# A Nanobody Interface with an Arm DNA-Binding Domain

The target is an Arm DNA-binding domain-containing protein from Hymenobacter.

Target sequence: MVTQFVLRTDKKDSVGRCPVHLVVYFDGVRLKCATGEKCKPADWNASRQEFRKSYPLPDDANALLARLTNDALAWWRKLRAEGEAPTVAGLRVALRPASVPEAVVVE

Starting nanobody, numbered sequentially along the chain: QVQLVESGGGLVQSGDSLRLSCTASGRISDLDQIGWYRQAPGKRRELVADIIRGKGPFYADSVKGRFTISRDNTKDTVYLQMNSLKPEDTAVYYCNAFSLRTRKEYWGKGTQVTVSS

Computed backbone of the complex, before any changes:
Amino acid sequence: MVTQFVLRTDKKDSVGRCPVHLVVYFDGVRLKCATGEKCKPADWNASRQEFRKSYPLPDDANALLARLTNDALAWWRKLRAEGEAPTVAGLRVALRPASVPEAVVVE
Amino acid sequence: QVQLVESGGGLVQSGDSLRLSCTASGRISDLDQIGWYRQAPGKRRELVADIIRGKGPFYADSVKGRFTISRDNTKDTVYLQMNSLKPEDTAVYYCNAFSLRTRKEYWGKGTQVTVSS
């Protein structure tokens, strides 16, 4: 599994902010997941895949991006270590667990 | 495009050490992820250890503290040092890699490791 962050300039809002998406590659598929972050293009460093110092609280925002990468990798590695096949639905749950009861595992 | 060849498997006794090697036909530094899986008879293939570009190594809980993954970019080779081997480590060990550039996953043919009690 490999991850990248992409600024979605094609999804600009009314004040010129573009969403940042996490792109995940695994098992021959390419998945785009919302990070919940958005910025103007001038605040984004595409080559470093991070927010520039011109972005509000850039260290906290870049720490969020690093956490999302680490969560996706940890989820992938856990499943692969258990011999399980990762899925798109599973990745979405792993990155956004708040609304889904994680204790509901029906065998 | 990328061929992975494992070597160093064999029959050993419980408590022994063994070092597996995986040589890539291309530059190993061009791979974004490389590591080792294993498959015991009647079981699913499982991740043992891997290295991802720009990050430290990962180990499955069952091998943590006993196995060490490393790589030598000058030899295009990744190693798995296996210490304190147990009968439960008996499996075919596969080298595995992923390239972002090609968006492909690559597998070796595997090498047998058998640990007798």
């Amino acid at each position: 599994m490999v991850t990248q962050f992409v600024l979605r300039t094609d999804k600009k809002d009314s004040v010129g902010r573009c969403p940042v998406h996490l792109v995940v590659y695994f098992d021959g598929v390419r998945l785009k997941c919302a990070t919940g972050e958005k910025c103007k293009p001038a605040d984004w460093n595409a080559s470093r895949q991070e927010f520039r110092k011109s972005y509000p609280l850039p260290d906290d925002a870049n720490a969020l991006l690093a956490r999302l990468t680490n969560d996706a990798l940890a989820w992938w590695r856990k499943l692969r270590a258990e011999g399980e096949a990762p899925t798109v639905a599973g990745l979405r749950v792993a990155l956004r667990p708040a609304s889904v009861p994680e204790a509901v595992v029906v065998e | 495009q990328v061929q992975l060849v494992e070597s160093g498997g064999g029959l050993v006794q419980s408590g022994d050490s063994l070092r597996l090697s995986c040589t890539a036909s291309g530059r190993i530094s061009d791979l974004d992820q490389i590591g080792w899986y294993r498959q015991a008879p009647g079981k699913r293939r499982e991740l043992v250890a891997d290295i991802i570009r720009g990050k430290g190594p990962f180990y499955a809980d069952s091998v943590k503290g006993r196995f060490t993954i490393s790589r030598d970019n000058t030899k295009d080779t990744v190693y798995l040092q296996m210490n304190s081997l147990k009968p439960e480590d008996t499996a075919v060990y596969y080298c595995n890699a992923f390239s972002l550039r090609t968006r492909k996953e690559y597998w070796g043919k595997g090498t047998q490791v058998t640990v007798s009690s």

All structures and binding outcomes here are computational predictions, not laboratory measurements.

## CDR3 and the target's strands

The first candidate carries L100V in CDR3, where the binder's leucine packs against V2, Q4 and Y25 on the target's strands. With L100V, predicted binding comes out weaker than for the starting design, which remains the incumbent, the best design so far. The variant has no reliably modelled position on the target. Valine is hydrophobic but shorter, and may not reach across this patch.

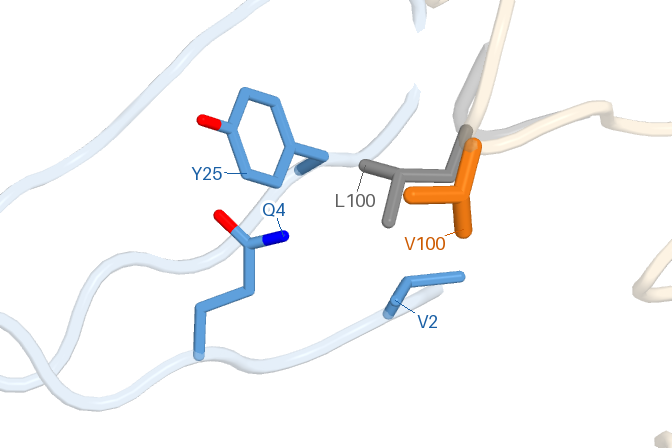
L100V beside target V2, Q4 and Y25, with the old side chain in gray, the new one in orange and target residues in blue. These views use one predicted model apiece and draw its polar contacts as dashes; the text goes by what most predictions agree on, which may be fewer bonds.

F98W enlarges a nearby CDR3 ring that rests on target V2 and Y25. With tryptophan in place, the binder is predicted to bind far worse. No dependable complex emerges, perhaps because the indole is too broad for the space that phenylalanine occupies.

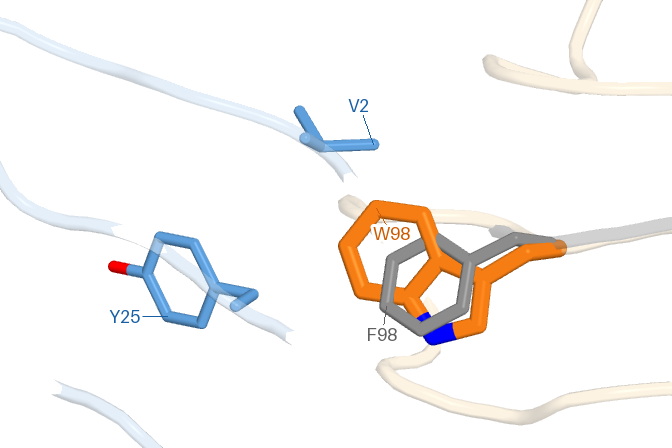
F98W laid onto the incumbent's pose, with target V2 and Y25.

R103F replaces a CDR3 arginine that packs on target Y25 and lies near the like charge of target R30. Once phenylalanine is in the sequence, expected affinity is much lower, and the binder's placement becomes uncertain. Any relief of repulsion seems to be outweighed by the loss of a long, flexible side chain with a polar tip.

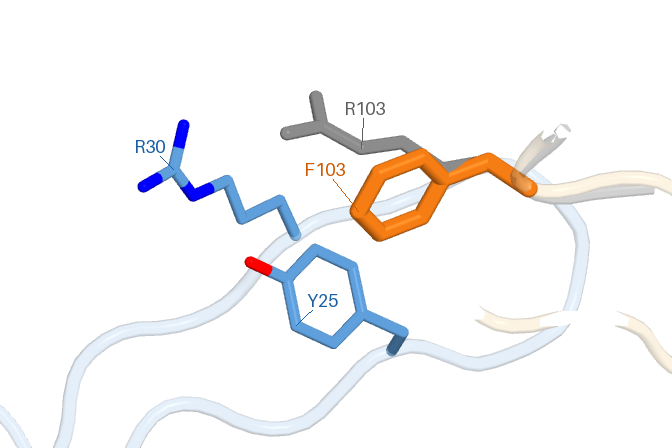
R103F superimposed on the incumbent's pose, with target Y25 and R30.

## CDR2 at the edge of the helical face

G56D adds an acidic side chain in CDR2, where the glycine only grazes target R77. The predicted verdict is favorable, and this candidate becomes the incumbent. Aspartate also makes only marginal contact with R77, so direct contacts do not explain the gain. Longer-range attraction to the arginine or a less flexible loop could contribute.

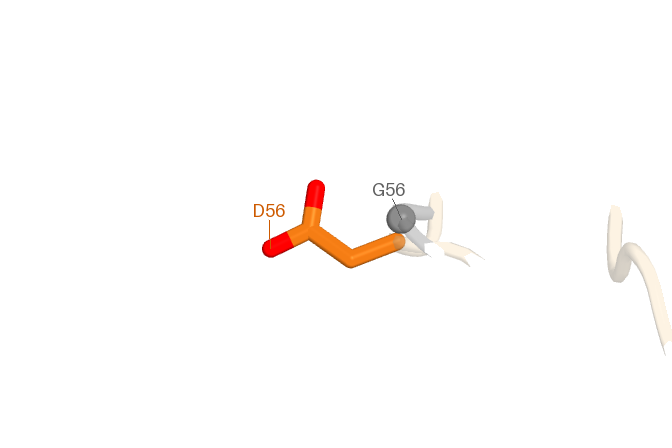
G56D, with no target residue close enough to be drawn.

## CDR3 near target residues 25 to 30

R103W puts a larger ring in place of the binder arginine that lies on target Y25, near R30. The variant is predicted to bind far less strongly. As with phenylalanine, no convincing pose is found, which suggests that aromatic bulk is a poor substitute here.

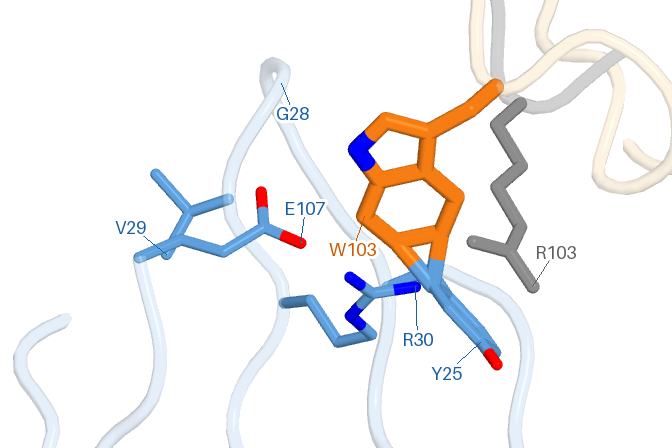
R103W with target Y25, G28, V29, R30 and E107.

R103Y exchanges the same arginine, with its Y25 contact and its proximity to R30, for a ring bearing a hydroxyl. The computed effect on binding is negative, though less severe than for the other rings. Tyrosine still packs on target Y25, but binder F98 loses its own contact with that residue. The hydroxyl may partly replace arginine's polar character, while the ring disturbs neighboring packing.

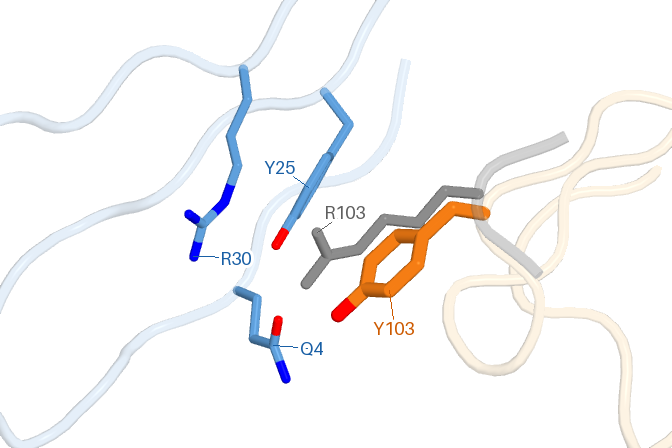
R103Y with target Q4, Y25 and R30.

E105Y alters a CDR3 glutamate that sits close to another acid, D27 in a target loop. With E105Y, modelled binding comes out stronger, and the mutation joins G56D in the incumbent. The tyrosine packs on target F26 and D27 and forms a hydrogen bond to the D27 backbone. The gain probably comes from trading a repulsion for both packing and a polar anchor.

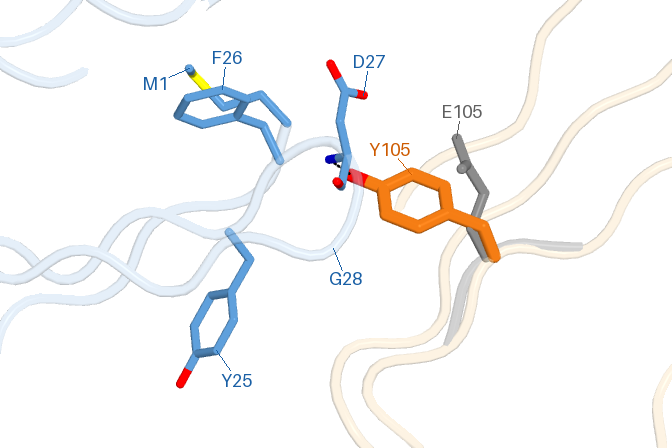
E105Y with target M1, Y25, F26, D27 and G28.

## Polar contacts in CDR2 and CDR3

D50L substitutes a hydrocarbon side chain for the CDR2 aspartate that forms a salt bridge with R77, on a target helix. With leucine in place, the prediction is for much poorer binding. The complex cannot be modelled with confidence, plausibly because R77 is left without its countercharge.

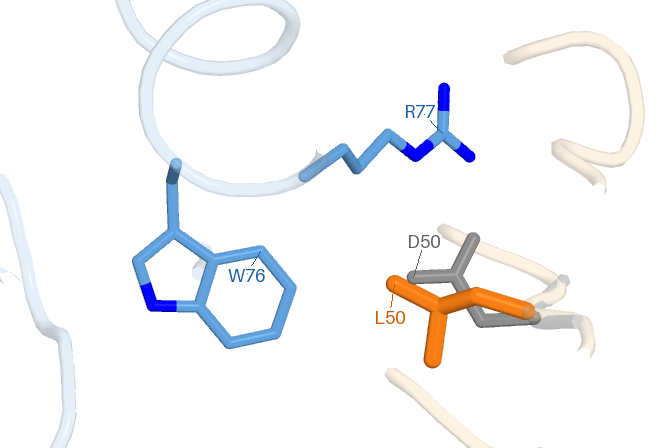
D50L laid onto the incumbent's pose, with target W76 and R77.

Y105F removes only the hydroxyl from the binder tyrosine that packs on target F26 and D27 and bonds to the D27 backbone. Once it is gone, predicted affinity falls sharply. Phenylalanine keeps the F26 contact but loses both the hydrogen bond and the packing on D27. The hydroxyl therefore appears central to what tyrosine contributes.

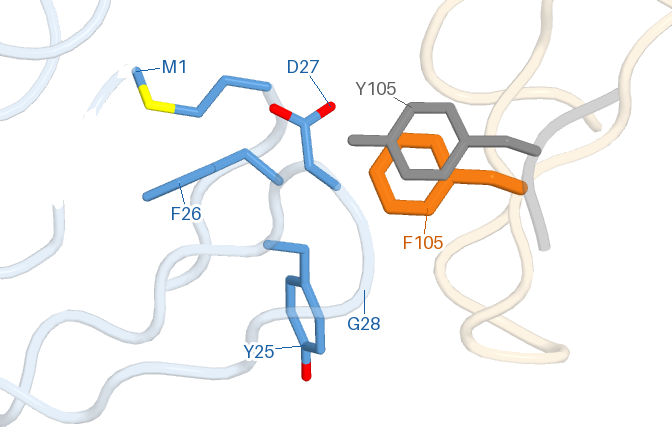
Y105F with target M1, Y25, F26, D27 and G28.

## Side-chain shape across both faces

L100G deletes the binder side chain that spans target V2, Q4 and Y25. The computed verdict is strongly unfavorable. Glycine makes no lasting contact, binder F98 leaves target Y25, and the hydrogen bond from binder Y105 moves from the backbone of target D27 to that of M1. Binder I52 gains contact with target R77, without rescuing the design. Leucine seems to hold its CDR3 neighbors in register as well as supplying its own packing.

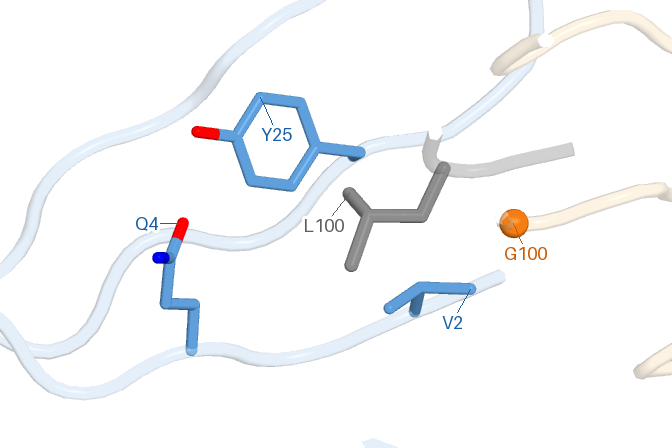
L100G with target V2, Q4 and Y25.

F58M changes a CDR2 phenylalanine that, in the incumbent, packs on the target's helical R77 and A81. This variant is expected to bind much less strongly. It settles into no trustworthy pose; a flexible methionine may be unable to replace a flat ring lying against the arginine.

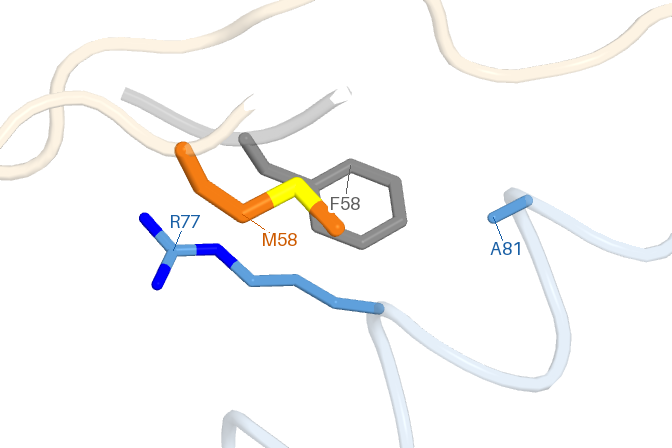
F58M with target R77 and A81.

D50Y places a large, uncharged side chain where the binder's aspartate pairs with target R77. The predicted effect is markedly negative, and the binding mode is left unresolved. Tyrosine can form hydrogen bonds but not a salt bridge, and its bulk may also crowd the helix.

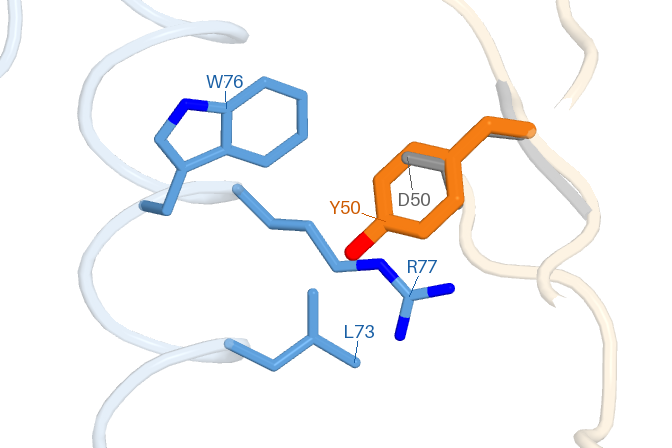
D50Y superimposed on the incumbent's pose, with target L73, W76 and R77.

L100W enlarges the binder residue lying on target V2, Q4 and Y25. With L100W, computed binding comes out far weaker than for the incumbent. Tryptophan touches the same residues, but D32 in the binder's CDR1 loses contact with target V2, and binder Y105 again switches its hydrogen bond from target D27 to M1. Since smaller and larger replacements both fare worse, the site appears to select for leucine's size and shape.

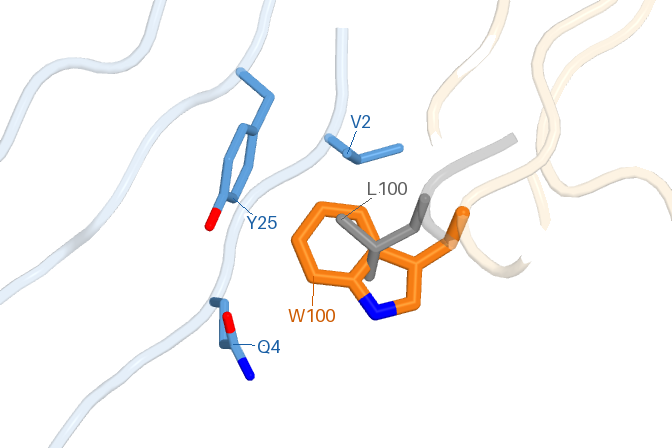
L100W with target V2, Q4 and Y25.

## CDR2 and CDR1 around the target helix

I52M puts a longer, unbranched side chain at a CDR2 position that packs on target L73. With methionine there, the binder is predicted to bind far worse. The new residue reaches target M1, W76 and R77 as well as L73, but a backbone hydrogen bond that the incumbent's D56 makes to R77 disappears. The extra reach may displace the loop, so broader contact need not mean a better fit.

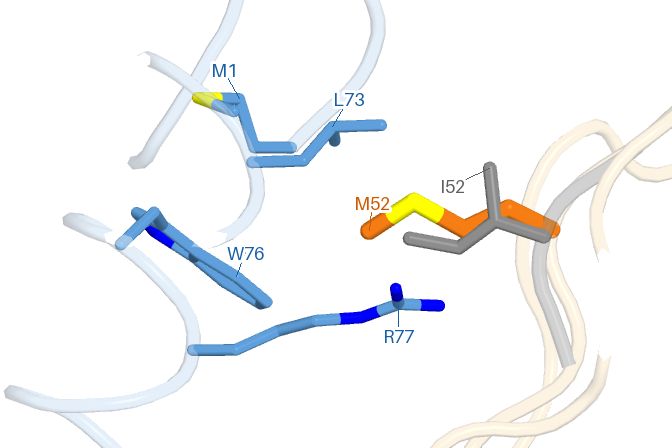
I52M with target M1, L73, W76 and R77.

D50Q offers a neutral amide in place of the binder's salt bridge to target R77. Once glutamine is introduced, expected affinity is far lower, and no well-defined complex is obtained. Polarity without charge appears insufficient.

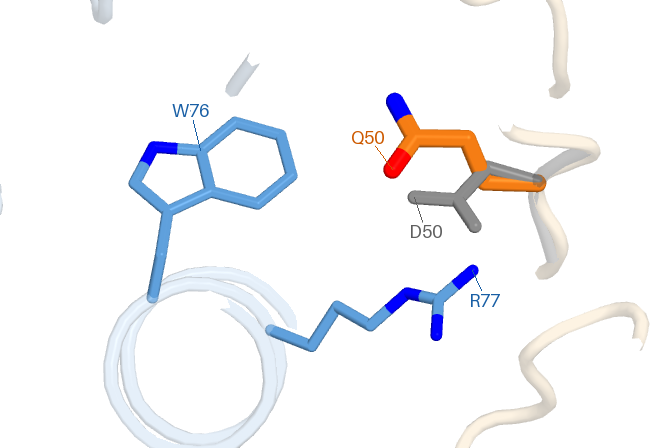
D50Q laid onto the incumbent's pose, with target W76 and R77.

D50E keeps the charge that pairs with target R77 but lengthens the side chain by one methylene. The predicted verdict is unfavorable, although milder than for the uncharged replacements. The salt bridge survives, and binder framework residue Y37 gains packing on target R80. However, binder Q33 loses its hydrogen bond to the target M1 backbone, D56 its bond to R77, and F58 its contact with A81. Charge seems to secure the pose, while aspartate's shorter reach keeps the surrounding contacts aligned.

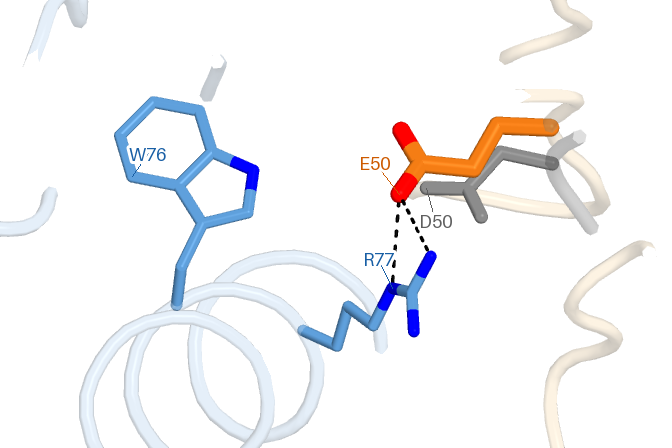
D50E with target W76 and R77.

D56E makes the same extension at the binder residue with a backbone hydrogen bond to target R77. The variant is predicted to bind about as strongly, and the incumbent keeps its aspartate. The bond persists, as is reasonable for a main-chain interaction that depends little on side-chain length.

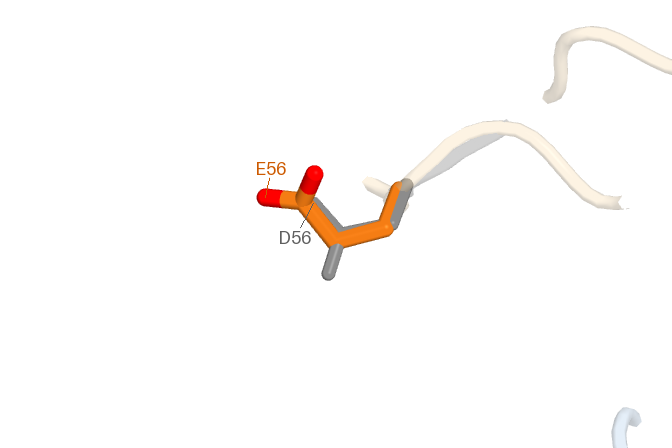
D56E, with no target residue near enough to be shown.

I52T makes the binder residue against target L73 smaller and more polar. The modelled effect is positive, and the mutation is carried into the incumbent. Threonine retains the L73 contact, and binder Q33 gains packing on target M1. In contrast to methionine, a compact branched side chain may leave room for its neighbors to settle.

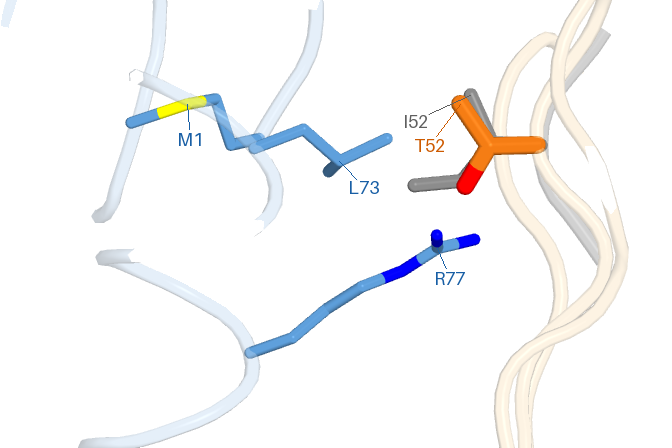
I52T with target M1, L73 and R77.

Q33V replaces the CDR1 glutamine that bonds to the backbone of target M1 and packs on M1 and W76. With Q33V, predicted binding comes out much weaker, and the model no longer places the binder securely. Valine lacks both the reach and the amide, and either loss could be responsible.

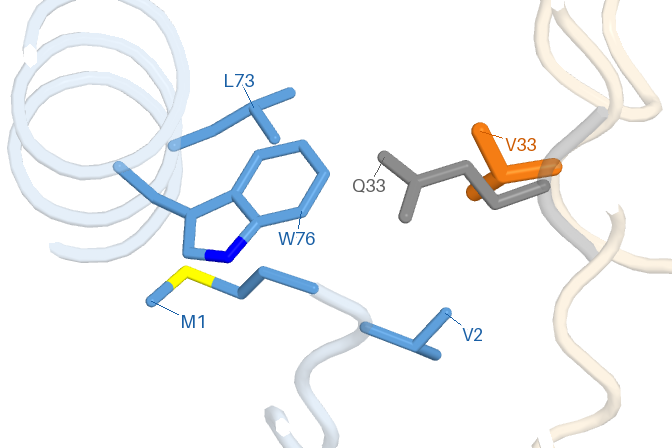
Q33V superimposed on the incumbent's pose, with target M1, V2, L73 and W76.

## The assembled interface

The best design overall carries I52T/G56D/E105Y. It has a confidently modelled interface and is predicted to bind far better than the starting nanobody.

Final sequence: QVQLVESGGGLVQSGDSLRLSCTASGRISDLDQIGWYRQAPGKRRELVADITRGKDPFYADSVKGRFTISRDNTKDTVYLQMNSLKPEDTAVYYCNAFSLRTRKYYWGKGTQVTVSS

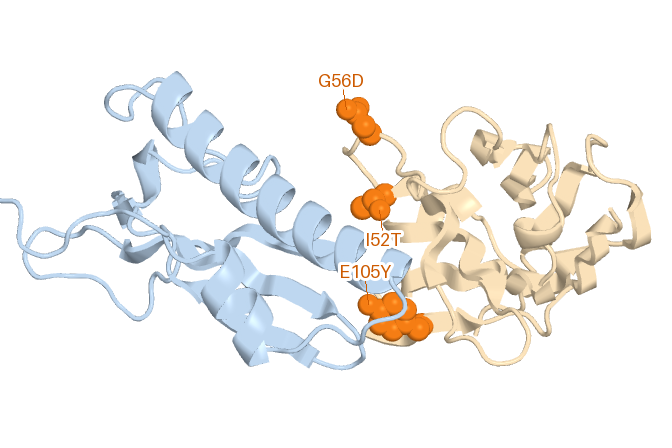
The final complex, with the target in pale blue, the binder in pale orange and side chains that differ from the start as orange spheres.

On the target's helical face, the predictions favor a short acid at binder position 50 to pair with R77, a flat ring at 58 against R77 and A81, and a compact threonine at 52 against L73. Either acid serves at 56, and glutamine at 33 links target M1 and W76. Binder K55 also bonds to target T69 and N70, while framework residues Y37, R44 and L47 engage the stretch from W76 to E84, although these positions remain untested.

On the strands and adjoining loop, the predictions favor phenylalanine at binder position 98 and leucine at 100 over target V2 and Y25, with tyrosine at 105 to reach the D27 backbone. Arginine at 103 is preferred to every ring tried, despite its proximity to target R30. They weigh against removing the charge at 50 or the hydroxyl at 105, placing an acid beside target D27, shrinking 33 or 100, and introducing longer or bulkier side chains at 50, 52, 98 or 100.